User: The target is peptidase M20 from Flavobacteriales, possibly just one domain of it: MEIPDKLKFEYLLSLDNHIETKGIDNRKETMKKIFEITKKIADLGFGEKDIHGITTDEEVYIKYEKWRKANNV

The starting binder is a nanobody, numbered sequentially along its chain: QVQLVESGGGSVQPGESLRLSCQASGRSVDFSAMAWYRQAPGKQRELVARISSSGDTKYGDSAWGRFTISRDNTRNTVYLQMTSLNVEDTAVYYCNGKVGVEGFPGLSFAYWGRGTQVTVSS

This is the structural model for those sequences.
């Protein structure tokens, strides 16, 4: 069983948004989003190695870029 | 939105040289590492060369001895000098940059370029 593609994409987007966000209050909000998505993935039974693997999978990034454009995010 | 933009690709004959460049557009981002990957038709994407912010380099087997990666931190730019090119070097070359995620030690996000075509033919 794999992490659903949509959750992988939302996770990558949350990291991307956090990296690009400036200001303490705004970064606190983007960090909360990262934790929220991490919890959703963990609730499905996946561990930290599975979540970390999202960021090291080149095929996921290719699909993520297409997903971003399709959803205008 | 950070974007990586490759340039310098093209068609050359065997034995010739090319220099690829990759520059981040948009916001300034401190990449902890930058790299070149390539993908030939029908093959998996493979590492060509990587360079850290401190200048440490690593080369893939296909690039060893012929290619040199270098980095200009002041311009947020990475280069790949390719020499003694042969037909097997024909591929799309992708720029890659890794950024740490503040507040999450050990976690990084990778930015990828759209790629530039390198064609080596007689």
């Amino acid at each position: 069983m794999e992490i659903p593609d949509k959750l992988k994409f939302e996770y990558l987007l949350s990291l991307d948004n956090h990296i690009e966000t400036k200001g303490i209050d705004n970064r606190k909000e983007t960090m909360k989003k990262i934790f929220e998505i991490t919890k959703k993935i963990a609730d499905l039974g996946f561990g930290e190695k599975d979540i970390h693997g999202i960021t090291t999978d080149e095929e996921v990034y290719i699909k993520y870029e297409k997903w971003r454009k399709a959803n205008n995010v | 939105q950070v974007q990586l933009v490759e340039s310098g690709g093209g068609s050359v004959q065997p034995g010739e040289s090319l220099r690829l460049s990759c520059q981040a557009s948009g916001r300034s981002v401190d990449f902890s590492a930058m790299a070149w990957y390539r993908q030939a038709p029908g093959k998996q994407r493979e590492l060509v060369a990587r360079i850290s912010s401190s200048g440490d380099t690593k080369y893939g087997d296909s690039a060893w001895g012929r290619f040199t990666i270098s980095r200009d931190n002041t311009r947020n730019t990475v280069y790949l000098q390719m020499t003694s090119l042969n037909v097997e070097d024909t591929a799309v070359y992708y720029c890659n940059g890794k950024v740490g995620v503040e507040g999450f030690p050990g976690l990084s996000f990778a930015y990828w370029g759209r790629g530039t075509q390198v064609t080596v033919s007689s």

Where do they meet?

Reply: The site is mostly helical. It includes the target's hydrophobic Leu12, Leu15, Ile19, Met31, Ile34, Phe35 and Tyr61, alongside its polar Asp16, His18, Glu20 and Arg27. The nanobody makes contact through CDR3, CDR1 and some framework residues. All structures and binding outcomes here are computed, and none has been measured.

User: In the binder's CDR3, Gly103 grazes the target's Met31, while Phe109 lies against Leu12, Leu15, Asp16, Ile19 and Tyr61. Would G103P/F109W be an upgrade for binding?

Reply: No, a large predicted downgrade, with no reliable pose. Proline may restrict the loop, or tryptophan may be too bulky, but the pair can't be separated.

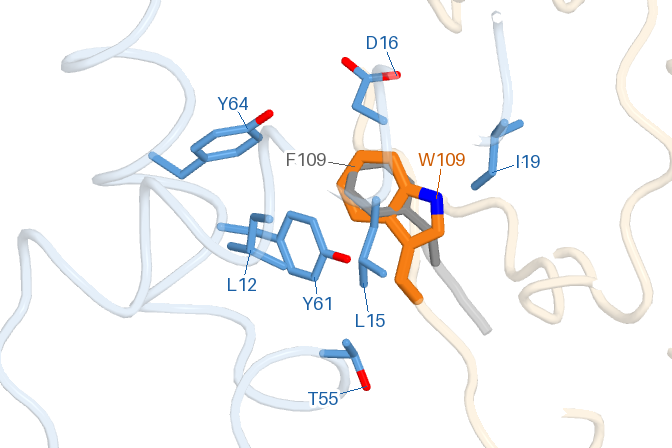
F109W near the target's Leu15, Ile19 and Tyr61, with the old side chain gray, the new one orange and target residues blue. Only one of the repeated predictions is pictured each time, with dashes for its possible hydrogen bonds; the discussion ignores those that don't recur across predictions.

User: The binder's Phe104, also in CDR3, rests on the target's Met31, Ile34 and Phe35. Would F104V be a gain or a loss?

Reply: A large predicted loss, and the model finds no convincing placement. Valine is hydrophobic too, but probably too short to cover that patch.

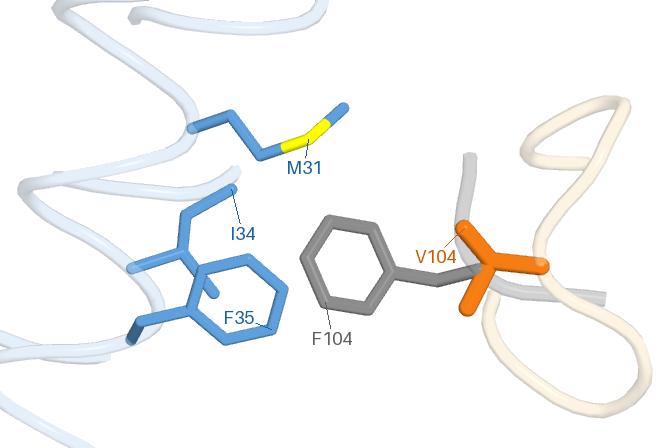
F104V, overlaid on the earlier design's pose, beside the target's Met31, Ile34 and Phe35.

User: F104L/F109I replaces both of those rings on their hydrophobic patches. True or false: this variant and the starting design bind about equally?

Reply: False; it is predicted to bind far worse, without a dependable pose. Hydrophobicity alone seems insufficient, though either change could be responsible.

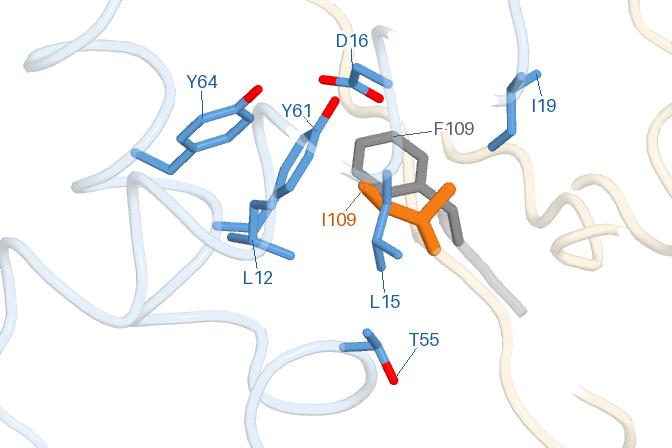
F109I among the target's Leu12, Leu15, Ile19 and Tyr61.

User: The binder's Arg27, in CDR1, hydrogen-bonds to the backbone of the target's Glu20. Which way does affinity move with R27T?

Reply: Upward, in the prediction, making this variant the current lead. Thr27 both hydrogen-bonds to Glu20 and packs against it. The binder's Val2 also settles against Glu20, while its Val101 leaves the target's Leu15. A short polar side chain may simply fit more snugly here.

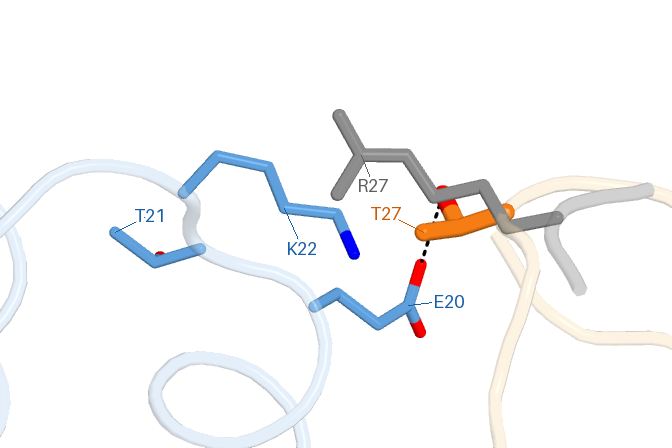
R27T beside the target's Glu20, Thr21 and Lys22.

User: Assume F109P replaces the ring lying against the target's Leu12, Leu15, Asp16, Ile19 and Tyr61. Is binding predicted to drop?

Reply: Yes, it is predicted to drop sharply. The binder docks differently, with Pro109 against the target's Ile34. Proline probably cannot fill the ring's place, and it may also distort the loop.

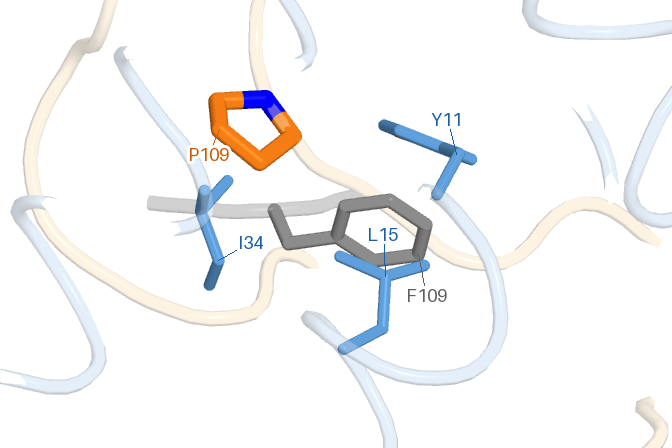
F109P with the target's Tyr11, Leu15 and Ile34, the earlier binder overlaid on the variant's pose.

User: The target's acidic Asp16 is among Phe109's neighbors. Would swapping in F109R be an upgrade?

Reply: No, a large computed downgrade. Arg109 forms a salt bridge with Asp16 and still touches Leu12, Ile19 and Tyr61, but not Leu15. New bonds form to the target's Thr55 and Glu58, while the binder's Thr27 and Ala110 lose their hydrogen bonds to Glu20 and Tyr61. Charge pairing apparently cannot repay the loss of a ring in mostly hydrophobic surroundings.

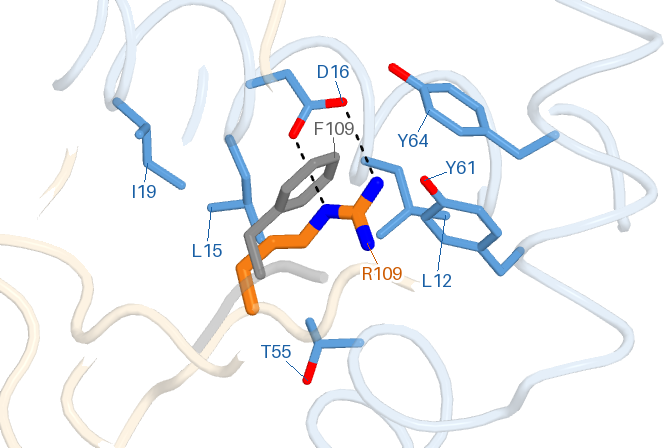
F109R near the target's Leu12, Asp16, Ile19 and Tyr61.

User: Is F104M a gain or a loss, given that the binder's ring there covers Met31, Ile34 and Phe35?

Reply: A predicted loss. Met104 keeps the target's Met31 and Ile34 but misses Phe35. Its length may explain why it fares better than valine, while its flexible chain still lacks a broad aromatic face.

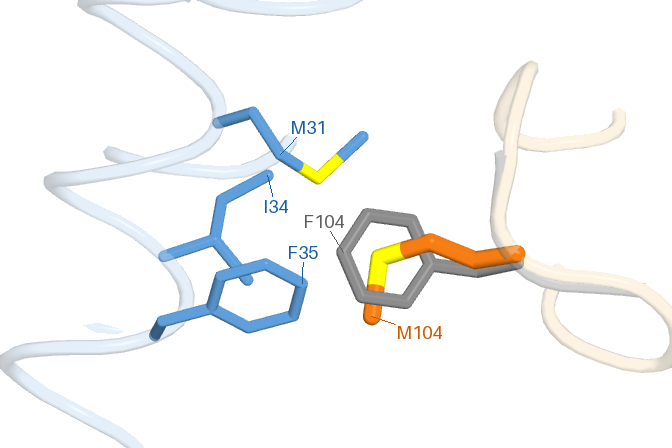
F104M beside the target's Met31, Ile34 and Phe35.

User: The binder's Gly103 only brushes the target's Met31. True or false: G103A binds about as well as the current lead?

Reply: False; it is expected to bind worse. Ala103 packs against Met31 and the binder's Val101 regains Leu15, but Thr27 loses the target's Glu20, and Glu102 loses its backbone hydrogen bond to His18. Glycine may allow a loop shape that supports those contacts.

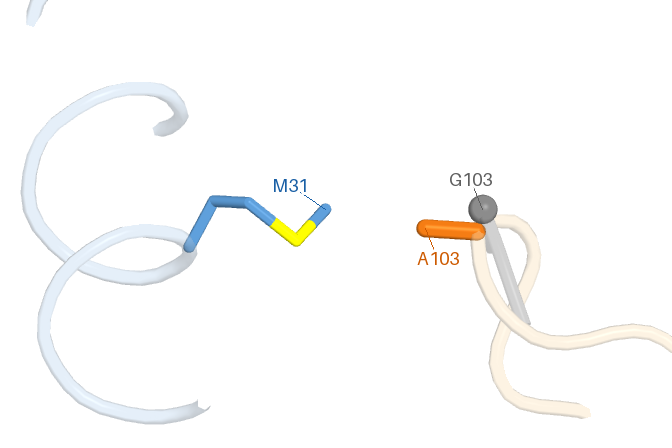
G103A next to the target's Met31.

User: The binder's Gly100, in CDR3, skims the target's Ile19, which Phe109 also touches along with Leu12, Leu15, Asp16 and Tyr61. Where does affinity go with G100P/F109G?

Reply: Steeply downward, by prediction, and no credible pose emerges. Removing the ring fits the earlier losses at 109, although proline could add its own strain.

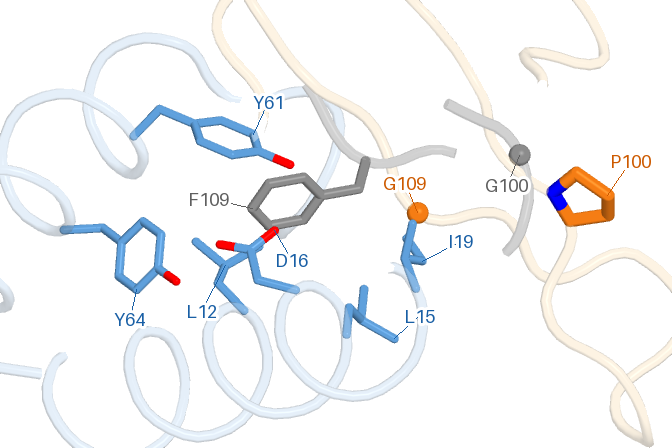
G100P/F109G near the target's Leu15, Ile19 and Tyr61.

User: In CDR3, the binder's Val99 contacts the target's Ile19, and Tyr111 packs against and hydrogen-bonds to Asp16. With V99L/Y111A, is binding predicted to drop?

Reply: Yes, a severe drop is predicted, leaving the placement uncertain. Alanine cannot supply tyrosine's hydrogen bond, and leucine might crowd Ile19. Their shares are unknown.

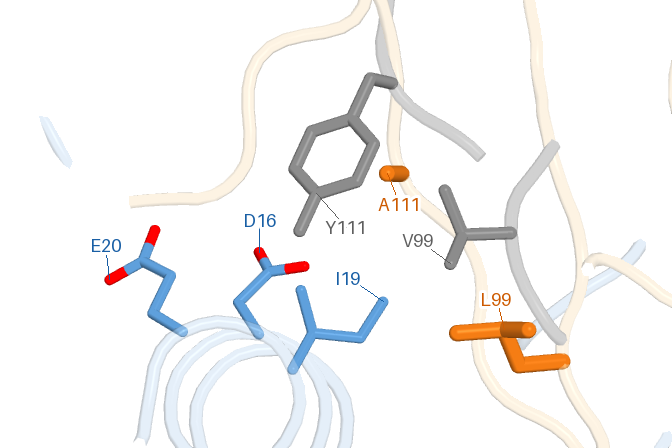
V99L/Y111A beside the target's Asp16, Ile19 and Glu20.

User: The binder's Thr27 holds the target's Glu20, and Ala110 in CDR3 rests on Tyr61 with a backbone hydrogen bond. Would T27R/A110H be an upgrade?

Reply: No, the model gives a major downgrade and no trustworthy pose. Restoring arginine makes this the starting design plus A110H, so histidine is the likelier cause of the lost pose. It may be too large beside Tyr61.

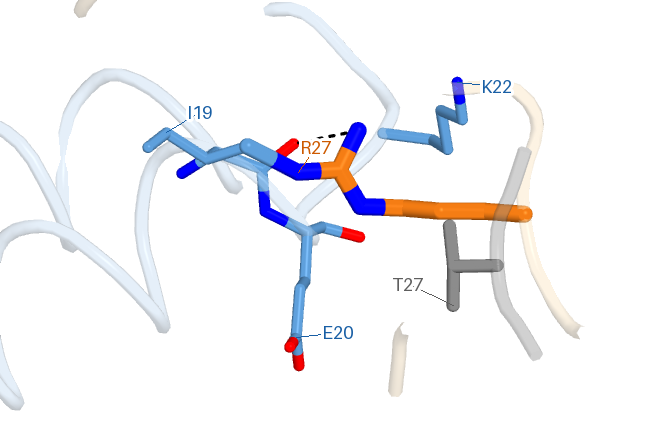
T27R near the target's Ile19, Glu20 and Lys22.

User: The binder's Phe104 covers Met31, Ile34 and Phe35, and Leu107 in CDR3 touches the target's Leu15 and Thr55. Is F104G/L107H a gain or a loss?

Reply: A computed loss. Gly104 makes no lasting contact, while His107 hydrogen-bonds to the target's Tyr11 and packs against Tyr11, Leu15 and Ile34. The binder's Glu102 gains contact with His18, but hydrogen bonds to the target's Glu20 and Arg68 disappear. Histidine may partly offset the missing ring, though it isn't tested alone.

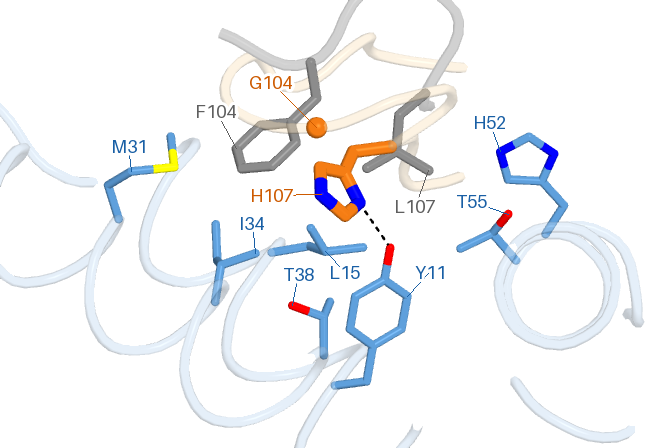
F104G/L107H near the target's Tyr11, Leu15, Met31 and Ile34.

User: The binder's Ala33 in CDR1 has no steady target contact, and Ser108 in CDR3 just grazes the target's Thr55 and Tyr61. True or false: A33S/S108E binds about as well as the current lead?

Reply: False; it is predicted to bind better, and it becomes the current lead. Ser33 still has no stable contact, and Glu108 only grazes the same residues. The contacts don't explain the gain, and neither change can take sole credit.

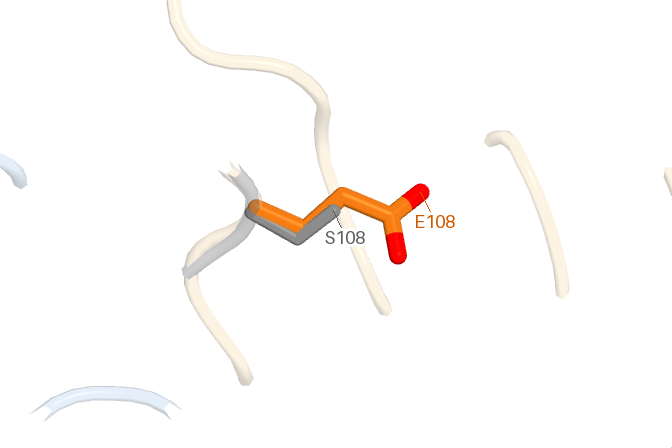
S108E, with no target residue close enough to be drawn.

User: Which way does affinity move with F104Q, replacing the ring on the target's Met31, Ile34 and Phe35?

Reply: Far downward, according to the model. Gln104 reaches Met31 and Phe35 but loses Ile34, and the binder's Leu107 slips off Thr55. Glutamine is about as long as methionine, so its polar amide is probably a poor match for this oily patch.

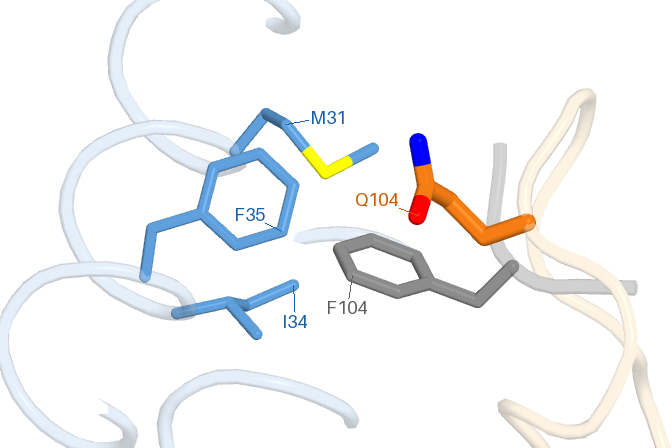
F104Q beside the target's Met31, Ile34 and Phe35.

User: Assume F104D/F109D replaces both the ring on the target's Met31 patch and the one on its Leu15 patch. Is binding predicted to drop?

Reply: Yes, it is predicted to fall heavily, with no settled pose. Burying short, charged side chains against hydrophobic surfaces is costly, and Asp109 might also repel the target's Asp16.

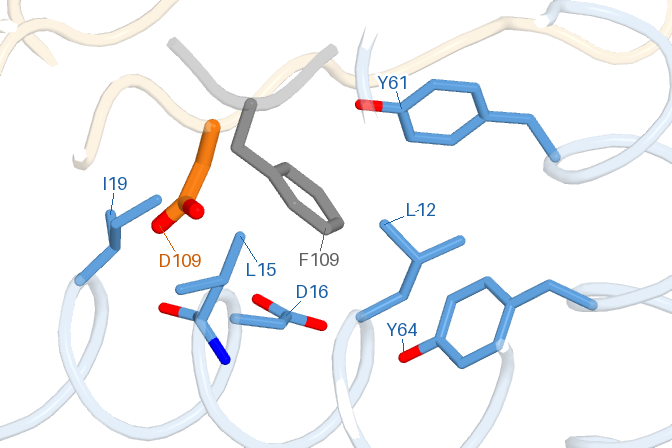
F109D, overlaid on the earlier design's pose, near the target's Leu15, Asp16 and Tyr61.

User: The binder's Tyr111 lies against the target's Asp16 and hydrogen-bonds to it. Would Y111F be an upgrade?

Reply: No, a large predicted downgrade, and the binder can't be placed with confidence. Only the hydroxyl is removed, which suggests that its bond to Asp16 is an important anchor.

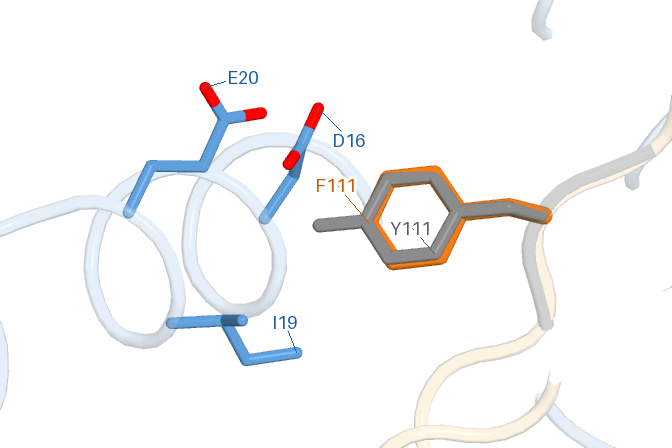
Y111F, overlaid on the earlier design's pose, beside the target's Asp16, Ile19 and Glu20.

User: The binder's Gly100 skims the target's Ile19. Its Glu102, in CDR3, makes a backbone hydrogen bond to His18 and a salt bridge with the target's Arg27. Is G100K/E102D a gain or a loss?

Reply: A predicted gain, so this variant becomes the current lead. Asp102 keeps both interactions, Lys100 has no steady target contact, and the binder's framework Arg45 leaves the target's Ile62. A shorter acid might hold the salt bridge more firmly, but the contacts show no clear cause, and neither change is isolated.

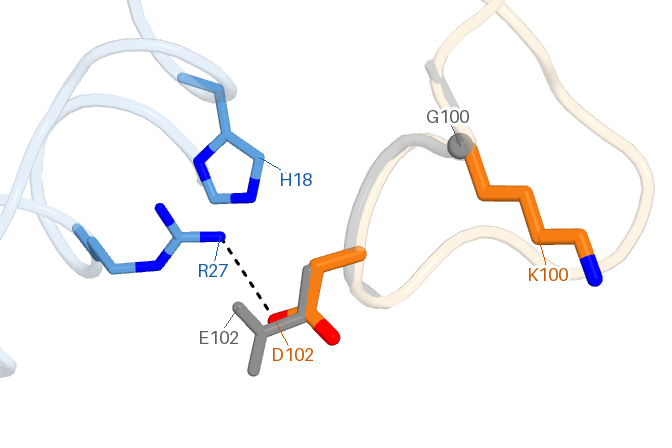
G100K/E102D with the target's His18 and Arg27.

User: The binder's Leu107 now sits against the target's Leu15, His52 and Thr55. True or false: L107V and the current lead bind about equally?

Reply: True, about equally in the prediction, so the current lead stays. Val107 only brushes Tyr11, Leu15 and His52, while the binder's Val101 picks up Leu15 and Ile19, which may compensate.

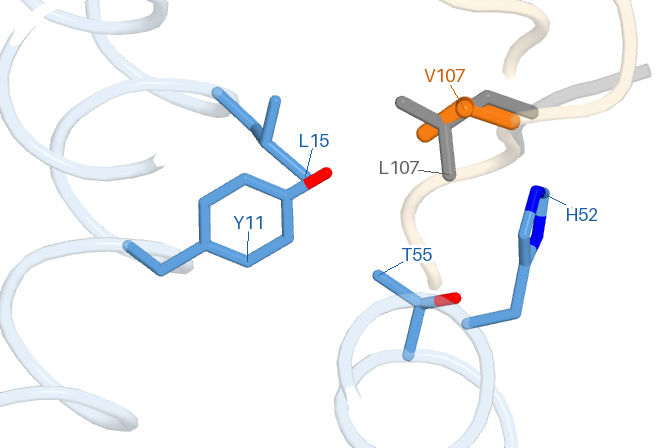
L107V near the target's Tyr11, Leu15, His52 and Thr55.

User: Which design comes out best overall?

Reply: The one carrying R27T/A33S/G100K/E102D/S108E. It has a confidently modelled interface and is predicted to bind far better than the starting design.

Its sequence is: QVQLVESGGGSVQPGESLRLSCQASGTSVDFSSMAWYRQAPGKQRELVARISSSGDTKYGDSAWGRFTISRDNTRNTVYLQMTSLNVEDTAVYYCNGKVKVDGFPGLEFAYWGRGTQVTVSS

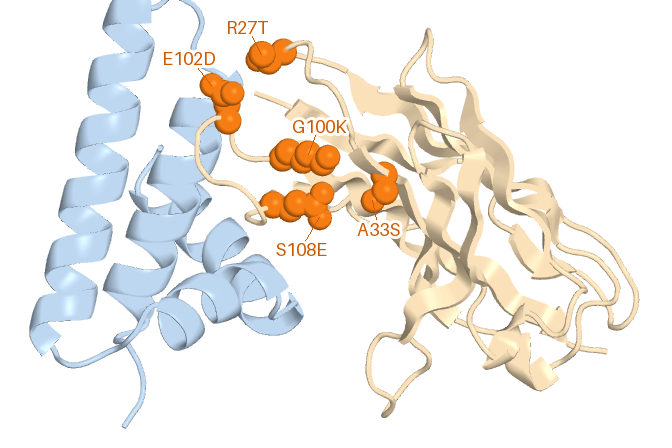
The final complex, with the target pale blue, the binder pale orange and side chains that differ from the start as orange spheres.

User: So what does this target want from a binder?

Reply: The predictions favor phenylalanine at two CDR3 positions: 104, on the target's Met31, Ile34 and Phe35, and 109, among its Leu12, Leu15, Ile19 and Tyr61. Every variant replacing either is predicted to bind worse. They also favor Tyr111, whose hydroxyl appears to secure the target's Asp16.

Around that core, they favor threonine at binder position 27 against Glu20, and the leading design keeps an acid at 102 facing the target's Arg27. Glycine at 103 and a small residue at 110 look safest, while 107 accepts leucine or valine. Ser33 with Glu108, and Lys100 with Asp102, are supported only as pairs.

The predictions argue against shrinking or charging the phenylalanines, removing the Tyr111 hydroxyl, or adding a local contact at the expense of the hydrogen bonds to the target's His18, Glu20 and Tyr61.